Student: The target is a protein-arginine-phosphatase from Vallitalea: MKKIIFVCTGNTCRSPMAEALAYKSFIDNNIDIKVMSRGILVTFPSPASEYVVEVVEKDYPEIVKHTATIFTEDEVDDGTLVLTMTDRHKDYLHMKYPRIKKHVITLKEYLGDIGDITDPYGNSKDVYVKCAEDINLLISKLVFKIKDMEELS

The starting design is an 87-residue minibinder: QDIFDEIEEIMARLMFGDPSDREEAREAIDKLKDLAEKMRNEEAKRFFRELLRQAEEFLSFFDDDDDPDFLREVMQELARQMRRILQ

In silico complex, binder last:
Amino acid sequence: MKKIIFVCTGNTCRSPMAEALAYKSFIDNNIDIKVMSRGILVTFPSPASEYVVEVVEKDYPEIVKHTATIFTEDEVDDGTLVLTMTDRHKDYLHMKYPRIKKHVITLKEYLGDIGDITDPYGNSKDVYVKCAEDINLLISKLVFKIKDMEELS
Amino acid sequence: QDIFDEIEEIMARLMFGDPSDREEAREAIDKLKDLAEKMRNEEAKRFFRELLRQAEEFLSFFDDDDDPDFLREVMQELARQMRRILQ
């Protein structure tokens, strides 16, 4: 595995937050995997949500340069894992891009969990902070899984 | 300005209407496409065209009964991006 792409709808809230948290955690754990984020509905290069920037900027300064970017299958090769925020994001990508279906799973499913990561948009900063805490717990499980896979190789 | 008011009206119907009514959503998108062609700002028109193409694609992949919460999320994101384009 060489690359992880986090996917949500607009690429301004959940997926750039996941990108930022994974970037920090992977550096801290000496994991050499590229992280990025994309959206399934994007035509305007919007910045990351203000509250996302506030939550992650200390650990991921690149967030201030983030612009919303559409997901395309061209970015998916054999070393790519696509981790969606919800089942519906996964289902959409499976239907639109059948060639990459085996590369696309929800973040929670990949880790043996159930459910979706809820969109914090339109809510208070506390909801964004809670979303970041939830994603960070999932990223910790992801790190553990990656290290187990590296030990078995 | 009158075009902006019509766009806002149609977006409100998409956001607060019955998400299971795909024909109403398709009709609203068709009206938005016609309104986009009347826009004078060519960059804004280009973003609107692509956004509406993506919206049609979403509707083509999902039946009304599959996931109304996801369709609502998509329509709210459409409205969000349309407002950004119009600013």

How does it sit?

Tutor: It binds mainly through helices 3 and 4. On helix 3, F47 and L51 lie against the target's L41 to P45 loop, while F58, F61 and F62 gather around target Y92. On helix 4, E73 forms a salt bridge with target R14, and E77 rests against target T9, G10 and L41. Between the helices, D67 pairs with target R88. All structures and effects on binding here are computed, not measured.

Student: What does the replacement R80S do on helix 4?

Tutor: It scores level with the start, which remains the running best. The arginine lies against target Y121, and serine hydrogen-bonds to that tyrosine instead. One contact may make up for the other.

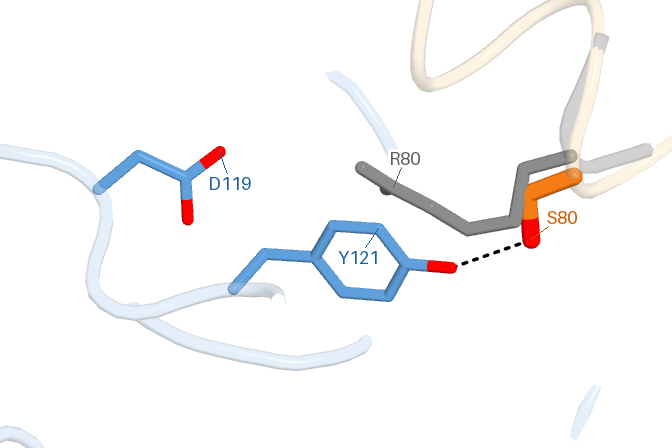
R80S near target D119 and Y121, with the old side chain gray, the new one orange and target residues blue. Here and below, any dashes link polar atoms that lie close in one sampled model; only those that persist from model to model count as bonds in the text.

Student: And Q54R+R80K?

Tutor: Predicted affinity is about the same, so neither is kept. On helix 3, arginine gives up the glutamine's contact with target L41 and its hydrogen bond to the V42 backbone, reaching I70 and nearing the like-charged K96. K80 still meets target Y121 and adds a hydrogen bond to T12. Gains and losses may cancel.

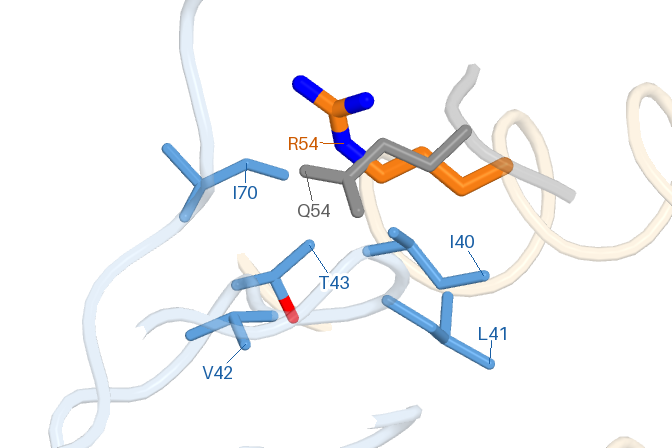
Q54R with target I40, L41, V42, T43 and I70.

Student: How does F61H+E73K fare?

Tutor: It comes out far behind in the prediction, with no reliable placement of the binder. It removes the phenylalanine lying against target Y92, M95 and K96, and puts a positive charge where glutamate paired with target R14. Either could be costly.

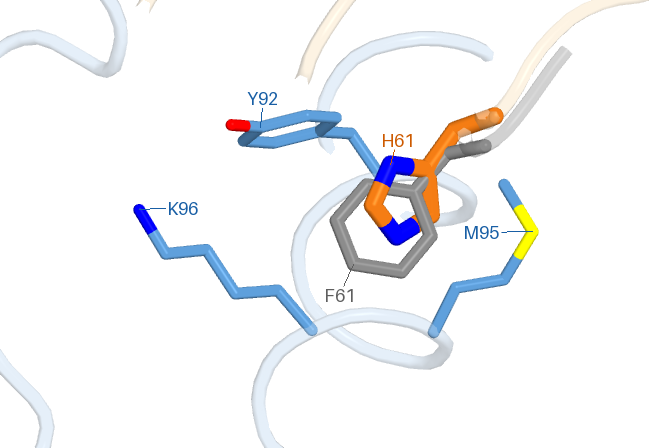
F61H with target Y92, M95 and K96.

Student: What about L51H+E77Y?

Tutor: The modelled interface deteriorates. H51 hydrogen-bonds to target T43 but loses the leucine's contact with L41. Y77 keeps the glutamate's neighbors and bonds to the target's L41 backbone, while binder Q54 loses its bond to target V42. The bulkier rings may disturb the fit along this loop.

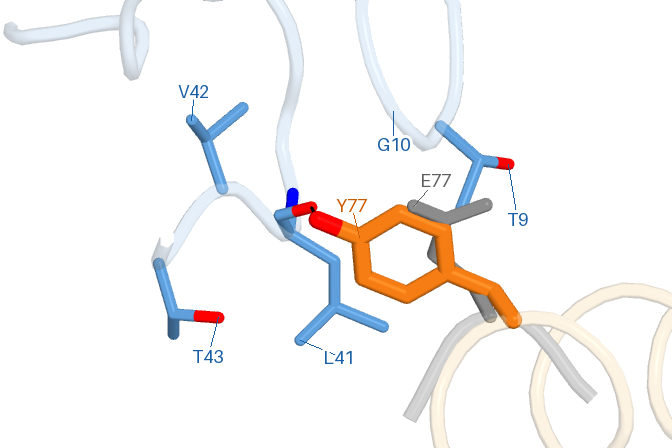
E77Y with target T9, G10, L41, V42 and T43.

Student: What happens with F47D+L51A?

Tutor: This variant scores about even with the running best and is set aside. D47 only grazes target T43, where phenylalanine covered T43, F44 and P45, and A51 keeps T43 but lets go of L41. Binder Q81 settles against target L41 and V42, perhaps compensating. Large hydrophobic side chains seem dispensable at these two positions.

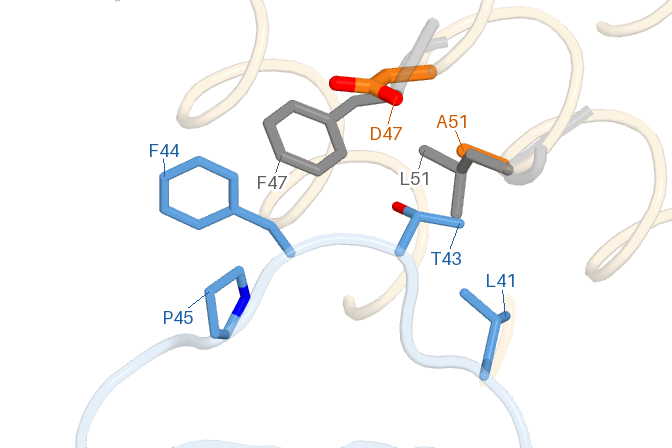
F47D+L51A with target L41, T43, F44 and P45.

Student: And R84H, near the end of helix 4?

Tutor: Predicted affinity hardly moves, so the start stays. Histidine rests on target F44 as arginine did, suggesting that this contact doesn't need a full positive charge.

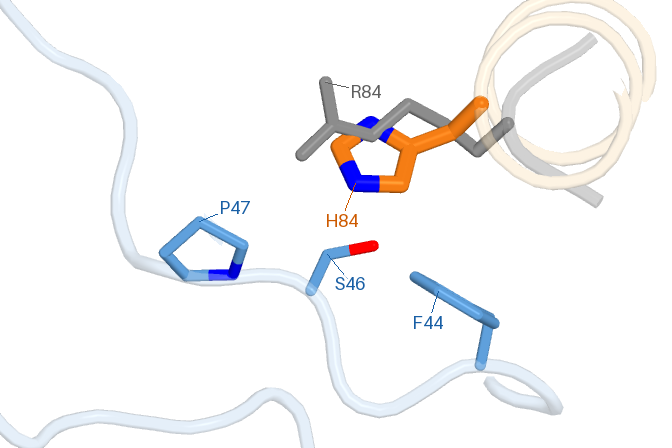
R84H with target F44, S46 and P47.

Student: Where does F47S+F70Q land?

Tutor: Below the running best. S47 scarcely reaches target T43. On helix 4, Q70 keeps target R88 and hydrogen-bonds to D116, but loses the ring's contacts with I40 and H89. Binder F58, F61 and F62 also shed contacts. Since the earlier variant tolerated losing F47, the polar residue at 70 is the likelier cause.

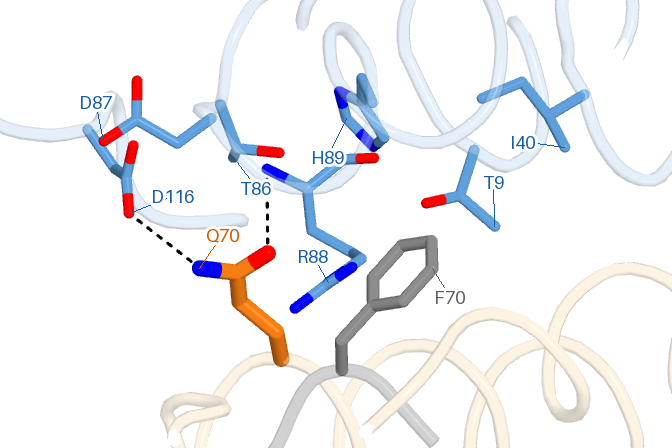
F70Q with target T9, I40, R88, H89 and D116 among the surrounding residues.

Student: What does E73L+I85V give?

Tutor: Predicted affinity is far lower, and the binder has no dependable position. Leucine can make neither the glutamate's salt bridge to target R14 nor its hydrogen bond to T9. Valine merely shortens a side chain that touched target F44, so suspicion falls on E73L, though it isn't isolated.

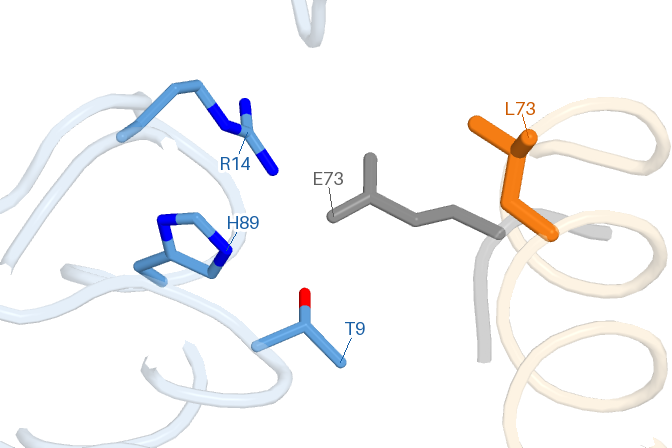
E73L with target T9, R14 and H89.

Student: How about D65E+R84K?

Tutor: It comes out ahead in the prediction and becomes the running best. In the binder's loop, D65 had no lasting target contact, whereas the longer glutamate reaches target R88 to form a salt bridge. K84 keeps the contact with target F44. Binder M15 also gains target Y121, and F62 gains D91. The new charge pair is a plausible cause, but the replacements share the credit.

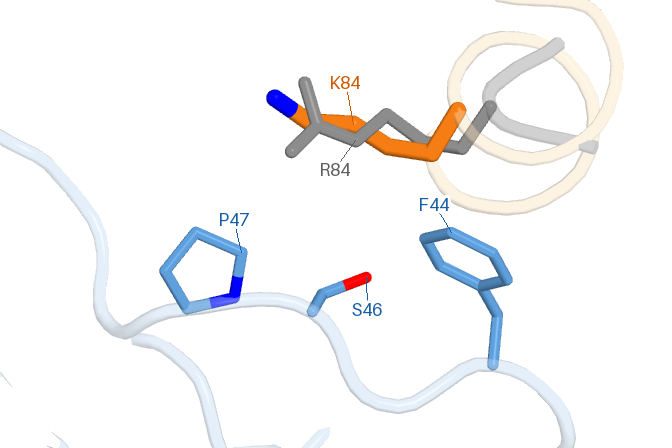
R84K with target F44, S46 and P47.

Student: On that design, what does F47L+E73Q do?

Tutor: The modelled interface deteriorates. L47 retains target T43 but not F44. E73 was hydrogen-bonded to target T9 and H89 and paired with R14, yet glutamine holds no stable contact at all. The two have nearly the same shape, which suggests that the charge matters.

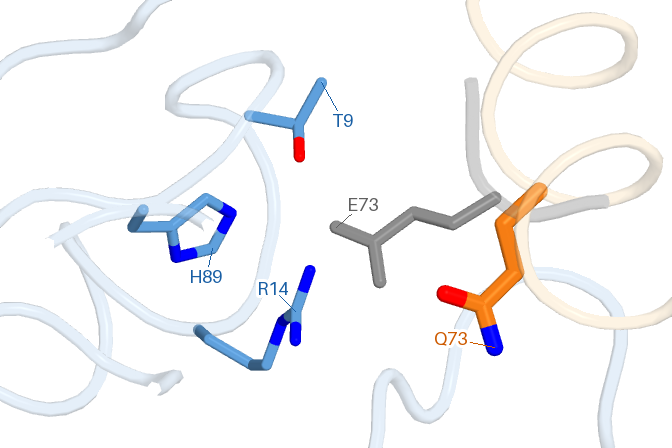
E73Q with target T9, R14 and H89.

Student: And F47L+F70L?

Tutor: This scores above the running best, and both replacements carry forward. L47 again touches only target T43, and L70 lies against target R88 as the phenylalanine did. Binder R80 trades a hydrogen bond with target T12 for one with S46, and Q81 gains one with T43, although D67 packs less against R88. The smaller side chains may let helix 4 settle differently. F47L's presence here also points to E73Q as the previous variant's problem.

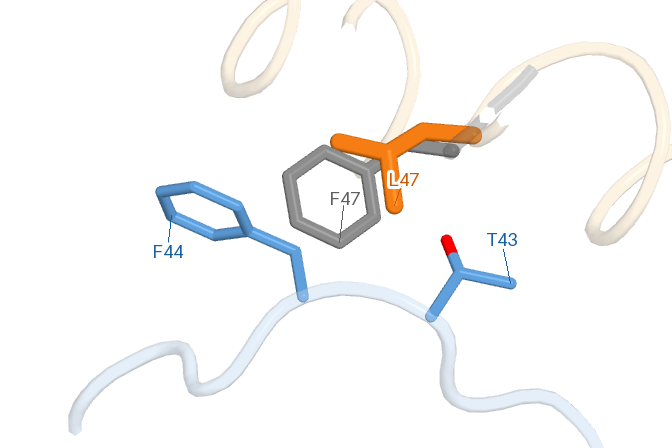
F47L with target T43 and F44.

Student: What comes of L47V+R80P?

Tutor: It falls far behind in the prediction. Valine only brushes target T43. Proline still touches target Y121 but loses the bond to S46, and binder E65 loses its salt bridge with target R88. Proline lacks the backbone NH that a helix relies on, so distortion of helix 4 is a reasonable guess, especially as serine and lysine were tolerated there.

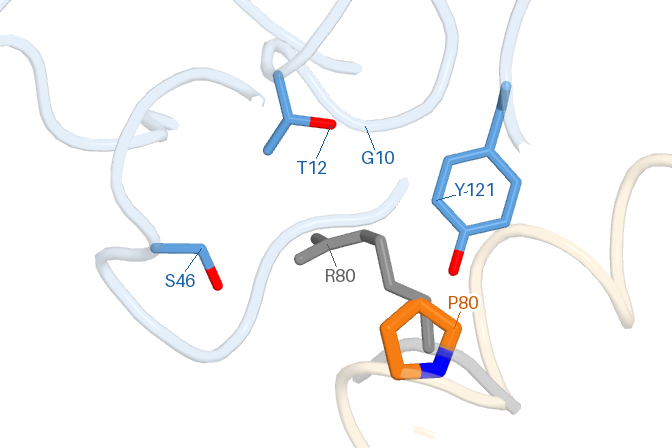
R80P with target G10, T12, S46 and Y121.

Student: What about Q76R, also on helix 4?

Tutor: Predicted affinity is higher, making this the running best. Both glutamine and arginine only skim target Y121, while binder D67 regains its packing against target R88. The gain belongs to this replacement, but its own contacts don't explain it.

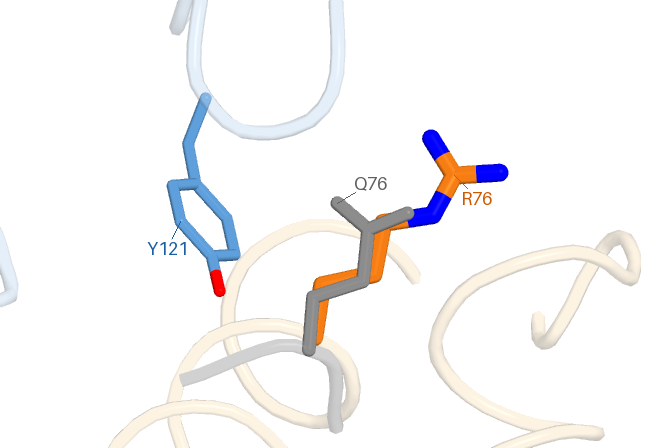
Q76R with target Y121.

Student: How does F62L+E77Q compare?

Tutor: It scores below the running best. F62 spanned target R88, D91, Y92 and M95, whereas leucine just grazes R88. Q77 keeps the glutamate's neighbors and adds a bond to the target's L41 backbone. Losing the ring's broad coverage seems the likelier cost, though the lost charge at 77 could contribute.

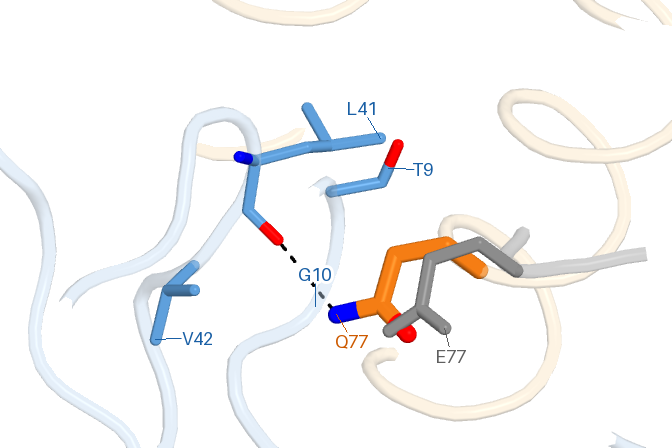
E77Q with target T9, G10, L41 and V42.

Student: And D18G+E50K?

Tutor: That variant comes out behind in the prediction. Loop position 18 has no persistent target contact either way, and on helix 3, K50 touches target T43 as glutamate did. Elsewhere, binder F58 loses target L41 and D67 loses its packing on R88, so any effect looks indirect.

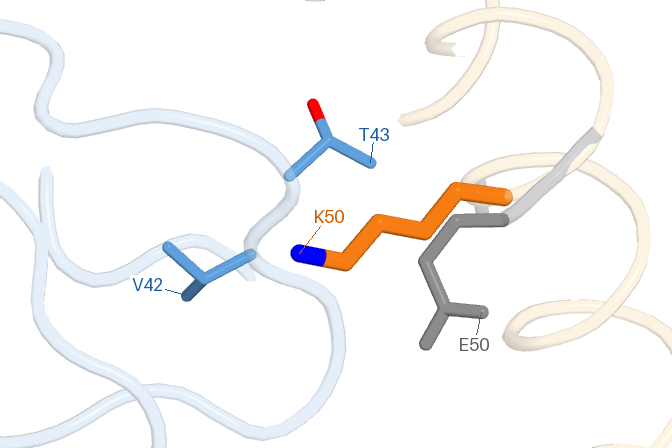
E50K with target V42 and T43.

Student: What does A55S+E77Y do?

Tutor: The modelled interface deteriorates sharply. On helix 3, serine is as marginal a neighbor of target L41 as alanine was. Y77 again bonds to the L41 backbone, but binder E57 loses its hydrogen bond to target Y92, and E73 its packing on T9. Every variant with that new backbone bond from 77 has lost ground, hinting that glutamate suits the site better, though each carried another replacement.

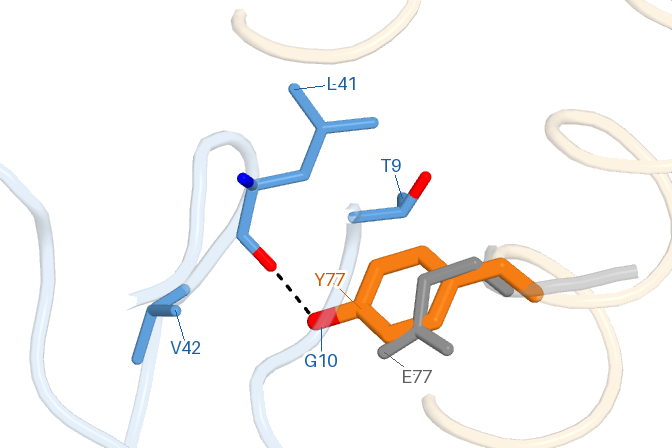
E77Y with target T9, G10, L41 and V42.

Student: What about M15L on helix 1?

Tutor: The prediction is essentially unchanged, and methionine stays. Leucine makes only glancing contact with target Y121, and binder R80 loses its bond to target S46. Neither contact appears to count for much.

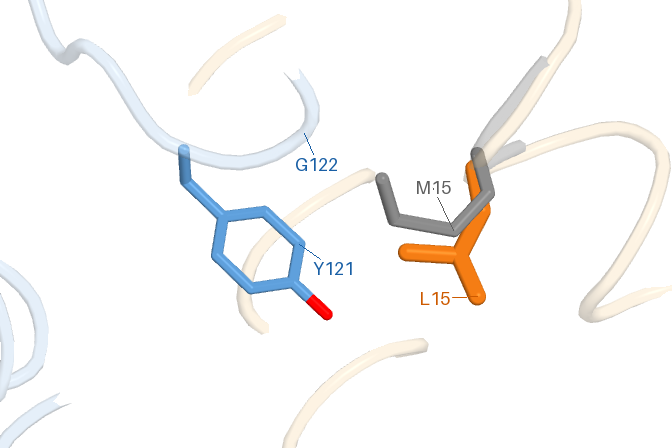
M15L with target Y121 and G122.

Student: And E50K alone?

Tutor: Predicted affinity is lower, so this replacement is unfavorable even without D18G. Lysine still touches target T43, and binder D67 again loses its packing on target R88. Reversing the charge might alter the binder's own electrostatics, but the local contacts give no clear reason.

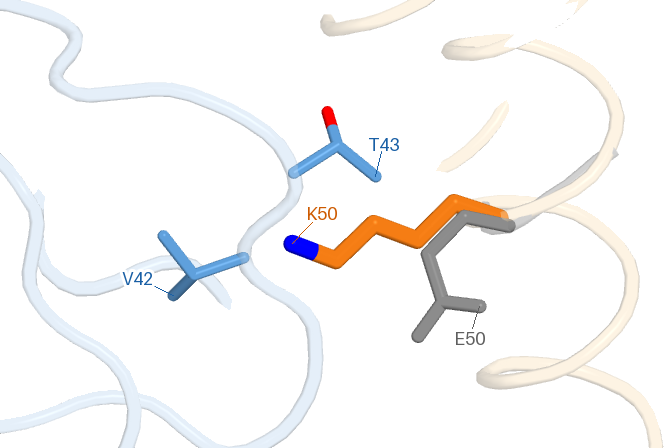
E50K with target V42 and T43.

Student: Which design is best overall?

Tutor: The one carrying F47L+D65E+F70L+Q76R+R84K. It scores far above the start and has a confidently predicted interface.

Its sequence is: QDIFDEIEEIMARLMFGDPSDREEAREAIDKLKDLAEKMRNEEAKRLFRELLRQAEEFLSFFDDEDDPDLLREVMRELARQMRKILQ

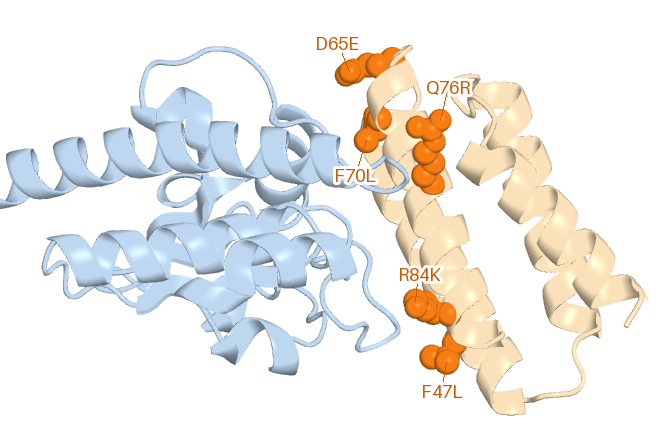
The final complex, with the target pale blue, the binder pale orange and the side chains that differ from the start as orange spheres.

Student: So what does this target want from a binder?

Tutor: The predictions favor acidic side chains facing its arginines: E73 against target R14, within hydrogen-bonding reach of T9 and H89, and E65 and D67 against target R88. They favor the aromatic cluster of F58, F61 and F62 around target Y92 and M95, and a hydrophobic residue at 70, where leucine serves. Along the target's L41 to T43 loop, the best design retains backbone hydrogen bonds from Q54 and Q81, with E77 beside L41.

Binder positions 15, 47, 51 and 84 look more forgiving, as does 80 apart from proline. Arginine at 76 and glutamate at 50 are favored in direct comparisons, for reasons the contacts leave open.

The predictions argue against lysine at 50. From paired replacements, and so less certainly, they also argue against removing the charge at 73, putting tyrosine at 77 or glutamine at 70, replacing the phenylalanines at 61 and 62, and placing proline within helix 4.